Scientist: The target is 8-oxo-dGTP diphosphatase from Lactobacillaceae: MSKIQVVGAIIIKDHKLLAAQRASNRVLGGYWEFPGGKIEPSETPEAAMSRELKEEFGAKATVFEKFSIDGIAELEFGEVILHCYYVRLDSNISKTIAHDELRWVTPDEALALDWAPSDVAVIKALAKTGFNYEY

The starting antibody Fv, numbered sequentially along each chain, is: VH: EVQLVESGAEVKKPGSSVKVSCKASGYTFKYNIMHWVRQAPGQGLEWMGGIDLVRGKPYYAQKFQGRVTITADESTSTAYMELSSLRSEDTAVYYCAYQNLIVQSGMDVWGQGTTVTVSS VL: QSALTQPASVSGSLGQSVTISCTGTSSDVEGLVELSWYQQHPGKAPNLMIYEDERSPGVSNRFSGSKSGNTASLTISGLQAEDEADYYCSSGAKNHKQVFGGGTKLTVL

Predicted complex (target, then binder):
Amino acid sequence: MSKIQVVGAIIIKDHKLLAAQRASNRVLGGYWEFPGGKIEPSETPEAAMSRELKEEFGAKATVFEKFSIDGIAELEFGEVILHCYYVRLDSNISKTIAHDELRWVTPDEALALDWAPSDVAVIKALAKTGFNYEY
Amino acid sequence: EVQLVESGAEVKKPGSSVKVSCKASGYTFKYNIMHWVRQAPGQGLEWMGGIDLVRGKPYYAQKFQGRVTITADESTSTAYMELSSLRSEDTAVYYCAYQNLIVQSGMDVWGQGTTVTVSS
Amino acid sequence: QSALTQPASVSGSLGQSVTISCTGTSSDVEGLVELSWYQQHPGKAPNLMIYEDERSPGVSNRFSGSKSGNTASLTISGLQAEDEADYYCSSGAKNHKQVFGGGTKLTVL
């Protein structure tokens, strides 16, 4: 049984969340997610978050506090635990190697998207906040 | 452990259809892609299509578009592949193959294969 | 003609290493996303050996995968007689599709 720890970025601007659509050639292609990826051995979640945004978006970022709700997707043969952090982008997004679309969404628009299984609990809880986080 | 059991061998006439079943056990049927891959005698693996069990949406290789229908029945944990307008070159072993979407893997469990022979 | 090109055959002696290449030839498989390697013995279903750079559970560390640009490689070290089989790469492709390479027959001398 595999346990996979991943980080995801909660990027908020002007009361909208940046949602990312997984590229159609990837597993779960077409599903929406908090951008991020696996935490590597001996890596802190914050370091993983910064590394993933640089790798996937070519972006510099400041990682802020962890969101209180973890995402969990559990099956007989594996478990994914998603740890989401508030993130401020400190540079432009210069590439999108893992996503077909990035979209700024309101809470209602976010809830209408098809989120990856591990991300559903997080977006449901986050949408209740109204995307009001101040960096 | 996940197991995939396919329906038995079929002998078909050209122009007819075949429907192969793939029953899954040992896992939550949802949160997976069930793929269909065929292999003609002495040939390589050929992806035909698959079904995203989370969304209930099938995807097809262009070569088979219009001739293949892939469906699933969650209540019986069974996926189906139907290939119509059969020709002799459709003689092959047809595999179902499971891909776990949660842990993000390749096709890590395969059925035993169903031999379909198309002859006059 | 697959969008993934593999040599038709490779050979190596017991105890040596061999490398099997897999090259993407179409924009549909650009970047070899979700690149995987499968082993198939005669009369058997394929077995997943490598997903990206991770070995499937129970797969010997003699098997390793790597990728650079649009070319991936499967390396098998310490060749054993049981390694004689057909090997396929596969990649995710545009519009939620998958592609297999044409396969490589490995002969152990």

All structures and binding effects here are computed, not measured.

Does heavy-chain D52T with V103Y improve binding?

Colleague: No, it is predicted to bind worse. Heavy-chain Asp52 in CDR-H2 hydrogen-bonds to target Tyr31, while Val103 in CDR-H3 rests against target Ile4 and Gly78. The mutant has no reliable pose, so a lost bond or crowding by tyrosine is only a guess.

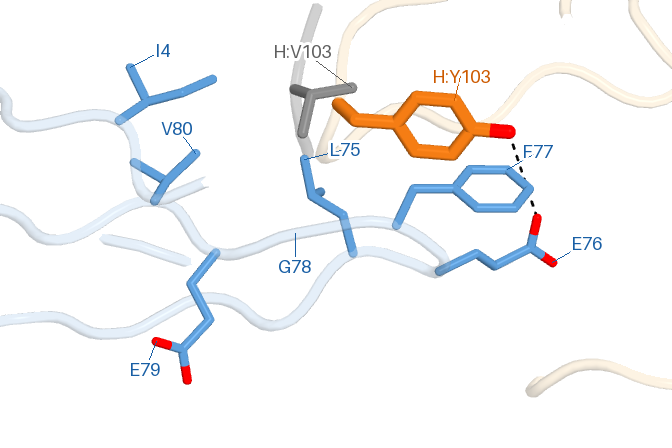
Heavy-chain V103Y near target Ile4 and Gly78, with the old side chain gray, the new one orange and target residues blue. The close-ups each come from a single predicted structure, whose polar contacts are dashed; the text goes by what most predictions agree on, which may be fewer bonds.

Scientist: Is light-chain E54D with N95D harmful or helpful?

Colleague: Neither, the predictions suggest. Shortening Glu54 in CDR-L2 loses its salt bridge to target Lys38. Position 95 in CDR-L3 keeps its hydrogen bond to target Ser24, plausibly because it uses its backbone. Heavy-chain Asn100 gains contact with target Phe77.

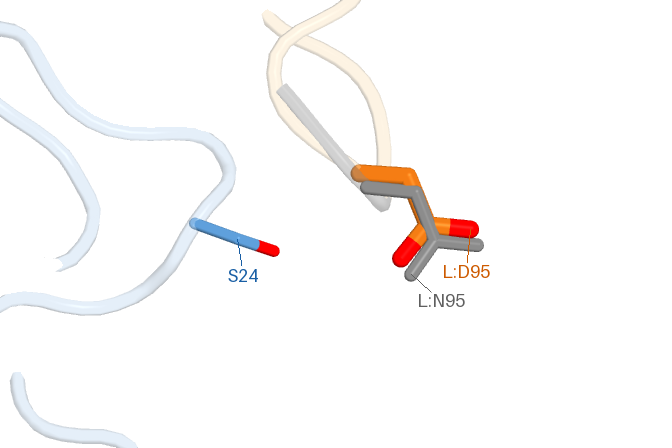
Light-chain N95D beside target Ser24.

Scientist: What is the net effect of heavy-chain V103I?

Colleague: Essentially none is predicted. Isoleucine keeps valine's contact with target Ile4 but loses Gly78, so the extra carbon seems to buy nothing in this baseline.

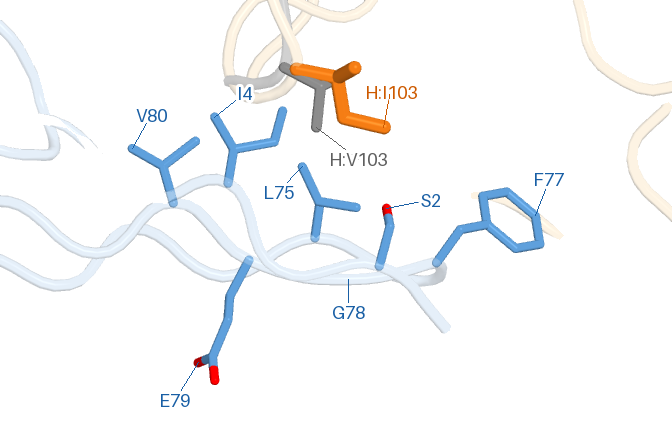
Heavy-chain V103I near target Ile4 and Gly78.

Scientist: Would light-chain E54D alone hurt binding?

Colleague: No, little effect is expected. Here aspartate keeps the salt bridge to target Lys38, so either acid can apparently reach it.

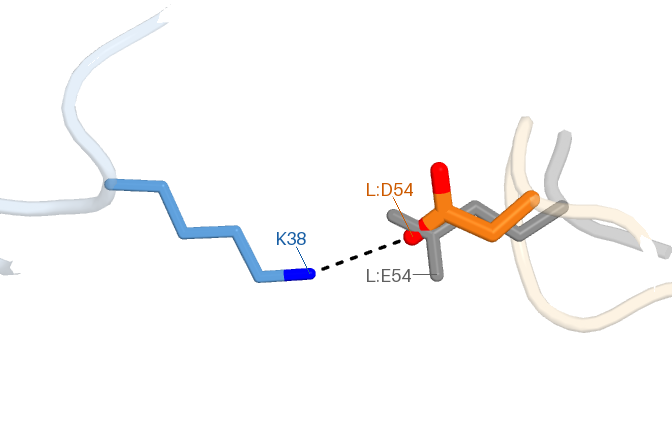
Light-chain E54D beside target Lys38.

Scientist: Could heavy-chain Q99K with N100F weaken the interaction?

Colleague: Yes, weaker binding is predicted. In CDR-H3, Gln99 only grazes target Val27, and Asn100 brushes target Leu75 and Phe77. Those faint contacts don't explain the loss, and the mutant's placement is uncertain.

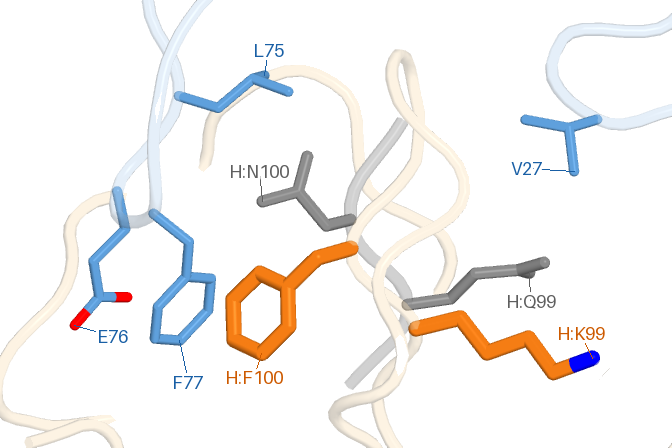
Heavy-chain Q99K and N100F near target Val27, Leu75 and Phe77.

Scientist: What's the binding outcome of heavy-chain Y31D with light-chain A93M?

Colleague: A predicted reduction. Heavy-chain Tyr31 in CDR-H1 lies against target Leu75 and Pro117, while light-chain Ala93 in CDR-L3 skims target Ser24 and Asn25. An acid may suit that nonpolar patch poorly, but no dependable structure emerges, and methionine could share the blame.

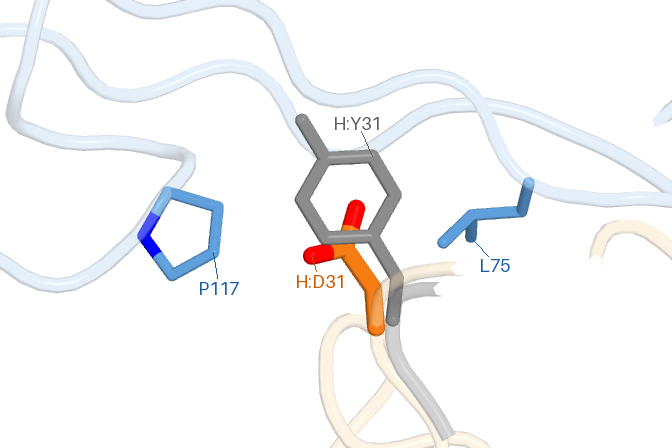
Heavy-chain Y31D near target Leu75 and Pro117.

Scientist: Does heavy-chain D52I with light-chain E34I bind better?

Colleague: No, modelled binding falls. Heavy-chain Asp52 hydrogen-bonds to target Tyr31. Light-chain Glu34 in CDR-L1 meets target Arg26 and Val27, hydrogen-bonding to the latter's backbone. Isoleucine side chains cannot form such bonds, a plausible cause, though the mutant's pose is unresolved.

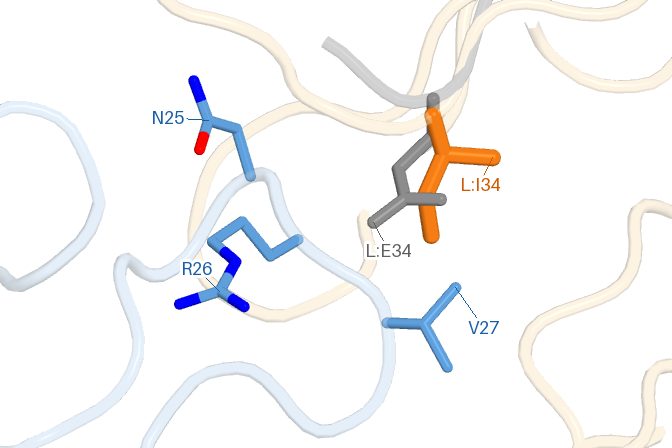
Light-chain E34I, overlaid on the baseline pose, near target Asn25, Arg26 and Val27.

Scientist: Is heavy-chain T28K with I102L helpful or harmful?

Colleague: Harmful, by prediction. Thr28 in CDR-H1 touches target Leu75 and hydrogen-bonds to Glu76 through both backbone and side chain. Ile102 in CDR-H3 nestles among target Ala73, Leu75, Val80 and Pro117. Both substitutions remove beta branching, which might spoil the fit, but the new contacts are unknown.

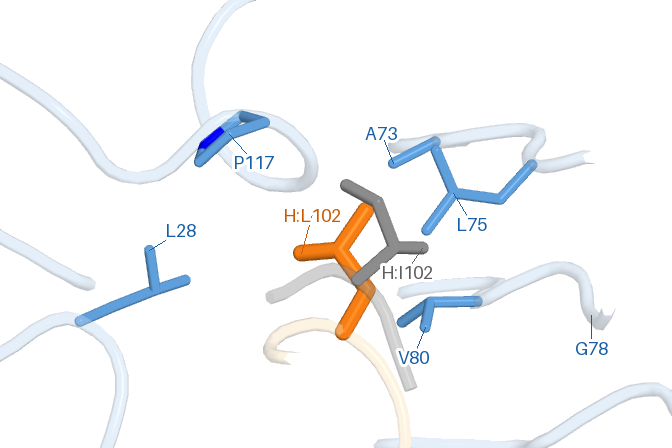
Heavy-chain I102L among target Ala73, Leu75, Val80 and Pro117.

Scientist: What is the net effect of heavy-chain T28Q with light-chain E34L?

Colleague: A net loss in computed binding, so the starting design remains the baseline. Glutamine may be too long to copy threonine's bond to target Glu76, and leucine cannot replace glutamate's bond to target Val27. There is no trustworthy pose to check either idea.

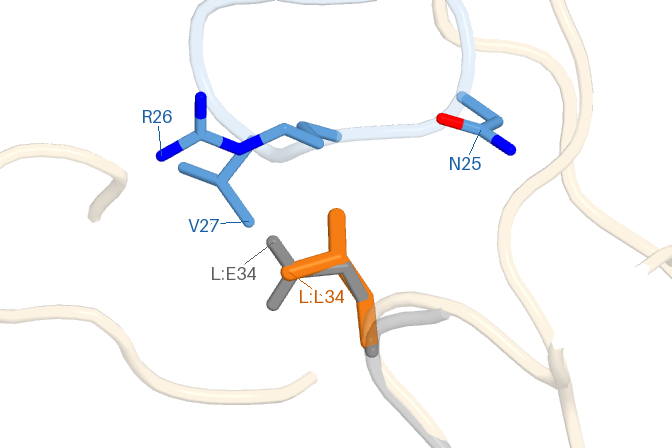
Light-chain E34L, overlaid on the baseline pose, near target Arg26 and Val27.

Scientist: Would heavy-chain Y27R with V103T hurt?

Colleague: No, it is actually predicted to help, and both substitutions enter the baseline. Arg27 in CDR-H1 keeps tyrosine's contact with target Phe77 but not Glu76, while Thr103, like valine, meets target Ile4 and Gly78. Heavy-chain Asn100 gains contact with Phe77 as framework Val2 loses it. These shifts don't clearly explain the gain.

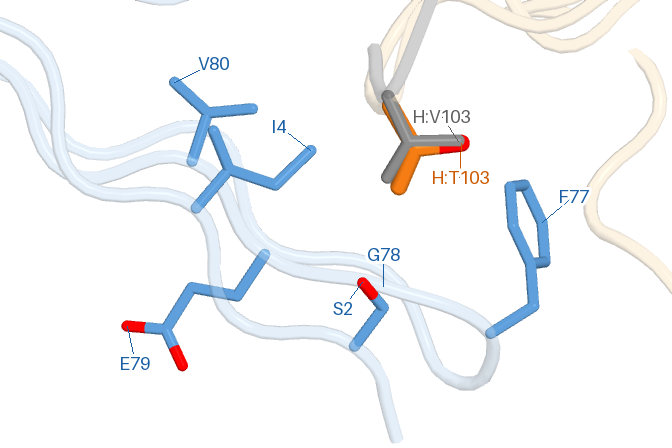
Heavy-chain V103T near target Ile4 and Gly78.

Scientist: Could adding heavy-chain V54L and S105R weaken the interaction?

Colleague: Unlikely; they are expected to strengthen it, and both carry forward. In CDR-H2, the longer Leu54 keeps valine's contact with target Tyr31 and also reaches Pro117. In CDR-H3, Ser105 grazes target Val27, whereas Arg105 grazes Ile4. Heavy-chain Asn100 loses its contact with target Phe77. Leucine's added hydrophobic contact may help, but neither substitution is tested alone.

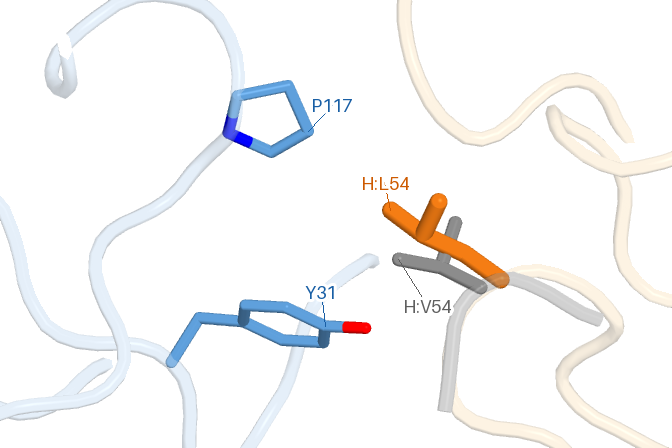
Heavy-chain V54L beside target Tyr31 and Pro117.

Scientist: What's the outcome of heavy-chain T103I?

Colleague: A large predicted improvement, making this mutant the baseline. Just before the substitution, Thr103 contacts target Ile4 and Glu79; isoleucine adds Phe77 and Gly78. Elsewhere in the heavy chain, Asn100 regains target Phe77 and Arg105 hydrogen-bonds to target Ser2, while Gln104 loses its bond to target Arg22.

A larger nonpolar side chain plausibly fills this site better. Yet isoleucine is no better than valine in the starting design, so its advantage may depend on the intervening substitutions.

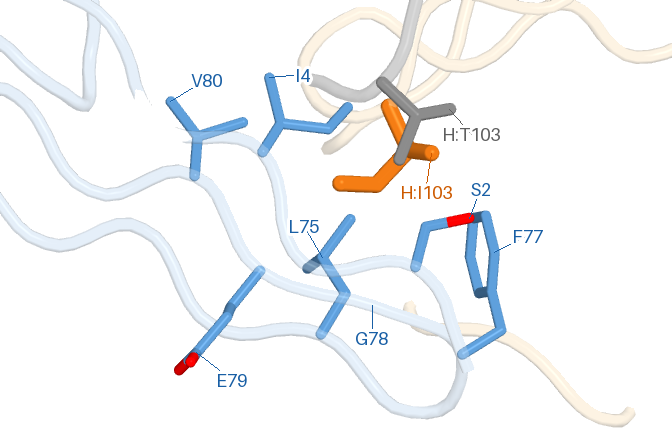
Heavy-chain T103I among target Ile4, Phe77, Gly78 and Glu79.

Scientist: Does heavy-chain R55Y with I103V improve binding?

Colleague: No, predicted binding is far worse. Arg55 in CDR-H2 leans on target Tyr31 and forms a salt bridge with Asp114. Tyrosine lacks that charge, and valine shortens the side chain spanning target Ile4 and Phe77 through Glu79. Either could matter, but the mutant cannot be placed reliably.

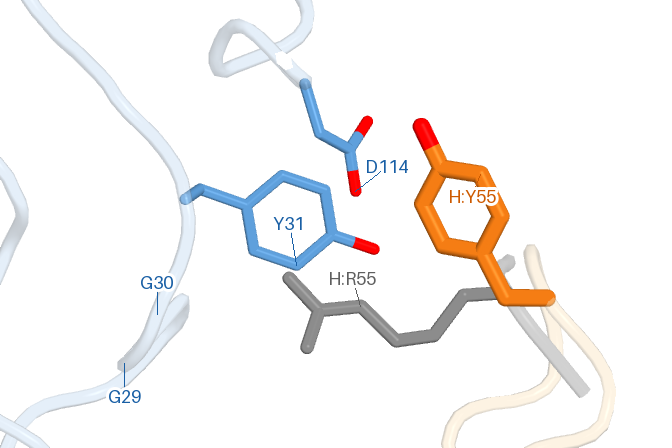
Heavy-chain R55Y, overlaid on the baseline pose, near target Tyr31 and Asp114.

Scientist: Is heavy-chain G26Q with light-chain E34Q harmful or helpful?

Colleague: Harmful, according to the prediction. Heavy-chain Gly26 in CDR-H1 hardly reaches target Glu76, whereas Gln26 settles against Phe77. Light-chain Gln34 still meets target Arg26 and Val27, but its hydrogen bond moves from the backbone of Val27 to that of Asn25. Heavy-chain Arg27 loses target Phe77, and Thr28 loses its bonds to target Glu76. Gln26 may displace its neighbours, though the light-chain substitution could contribute.

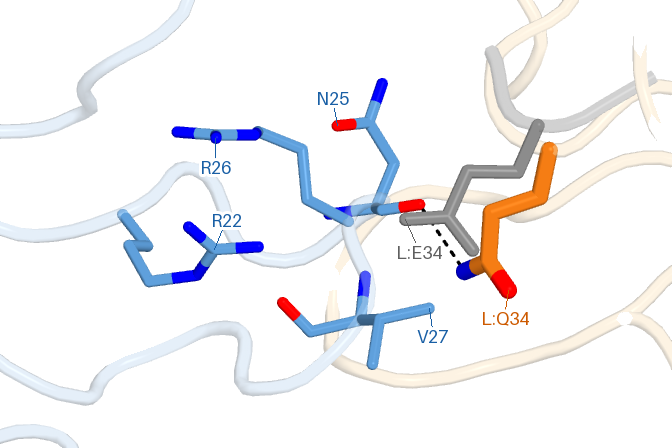
Light-chain E34Q near target Asn25, Arg26 and Val27.

Scientist: Which design ranks best overall?

Colleague: The one with heavy-chain Y27R, V54L, V103I and S105R, predicted to bind far better than the start: VH: EVQLVESGAEVKKPGSSVKVSCKASGRTFKYNIMHWVRQAPGQGLEWMGGIDLLRGKPYYAQKFQGRVTITADESTSTAYMELSSLRSEDTAVYYCAYQNLIIQRGMDVWGQGTTVTVSS VL: QSALTQPASVSGSLGQSVTISCTGTSSDVEGLVELSWYQQHPGKAPNLMIYEDERSPGVSNRFSGSKSGNTASLTISGLQAEDEADYYCSSGAKNHKQVFGGGTKLTVL

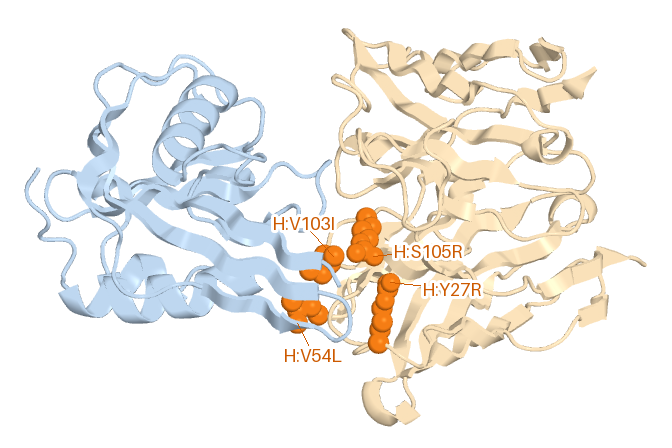
The final complex, with the target pale blue, the binder pale orange and side chains that differ from the start as orange spheres.

Scientist: So what does this target want from a binder?

Colleague: The predictions favor hydrophobic heavy-chain contacts: Ile102 against target Leu75, Val80 and Pro117, Ile103 against target Ile4 and Phe77, Leu54 against target Tyr31 and Pro117, and an aromatic at position 31 against target Leu75. Isoleucine's advantage at 103 appears with heavy-chain Arg27, Leu54 and Arg105 present.

Around these, they favor polar partners: heavy-chain Thr28, Asp52 and Arg55 for target Glu76, Tyr31 and Asp114 respectively, and light-chain Glu34 for the backbone of target Val27. Light-chain positions 54 and 95 tolerate aspartate.

They disfavor replacing those polar partners, or putting an acid at heavy-chain 31 or aromatics at 100 and 103. Each warning comes from paired substitutions, so individual blame remains uncertain.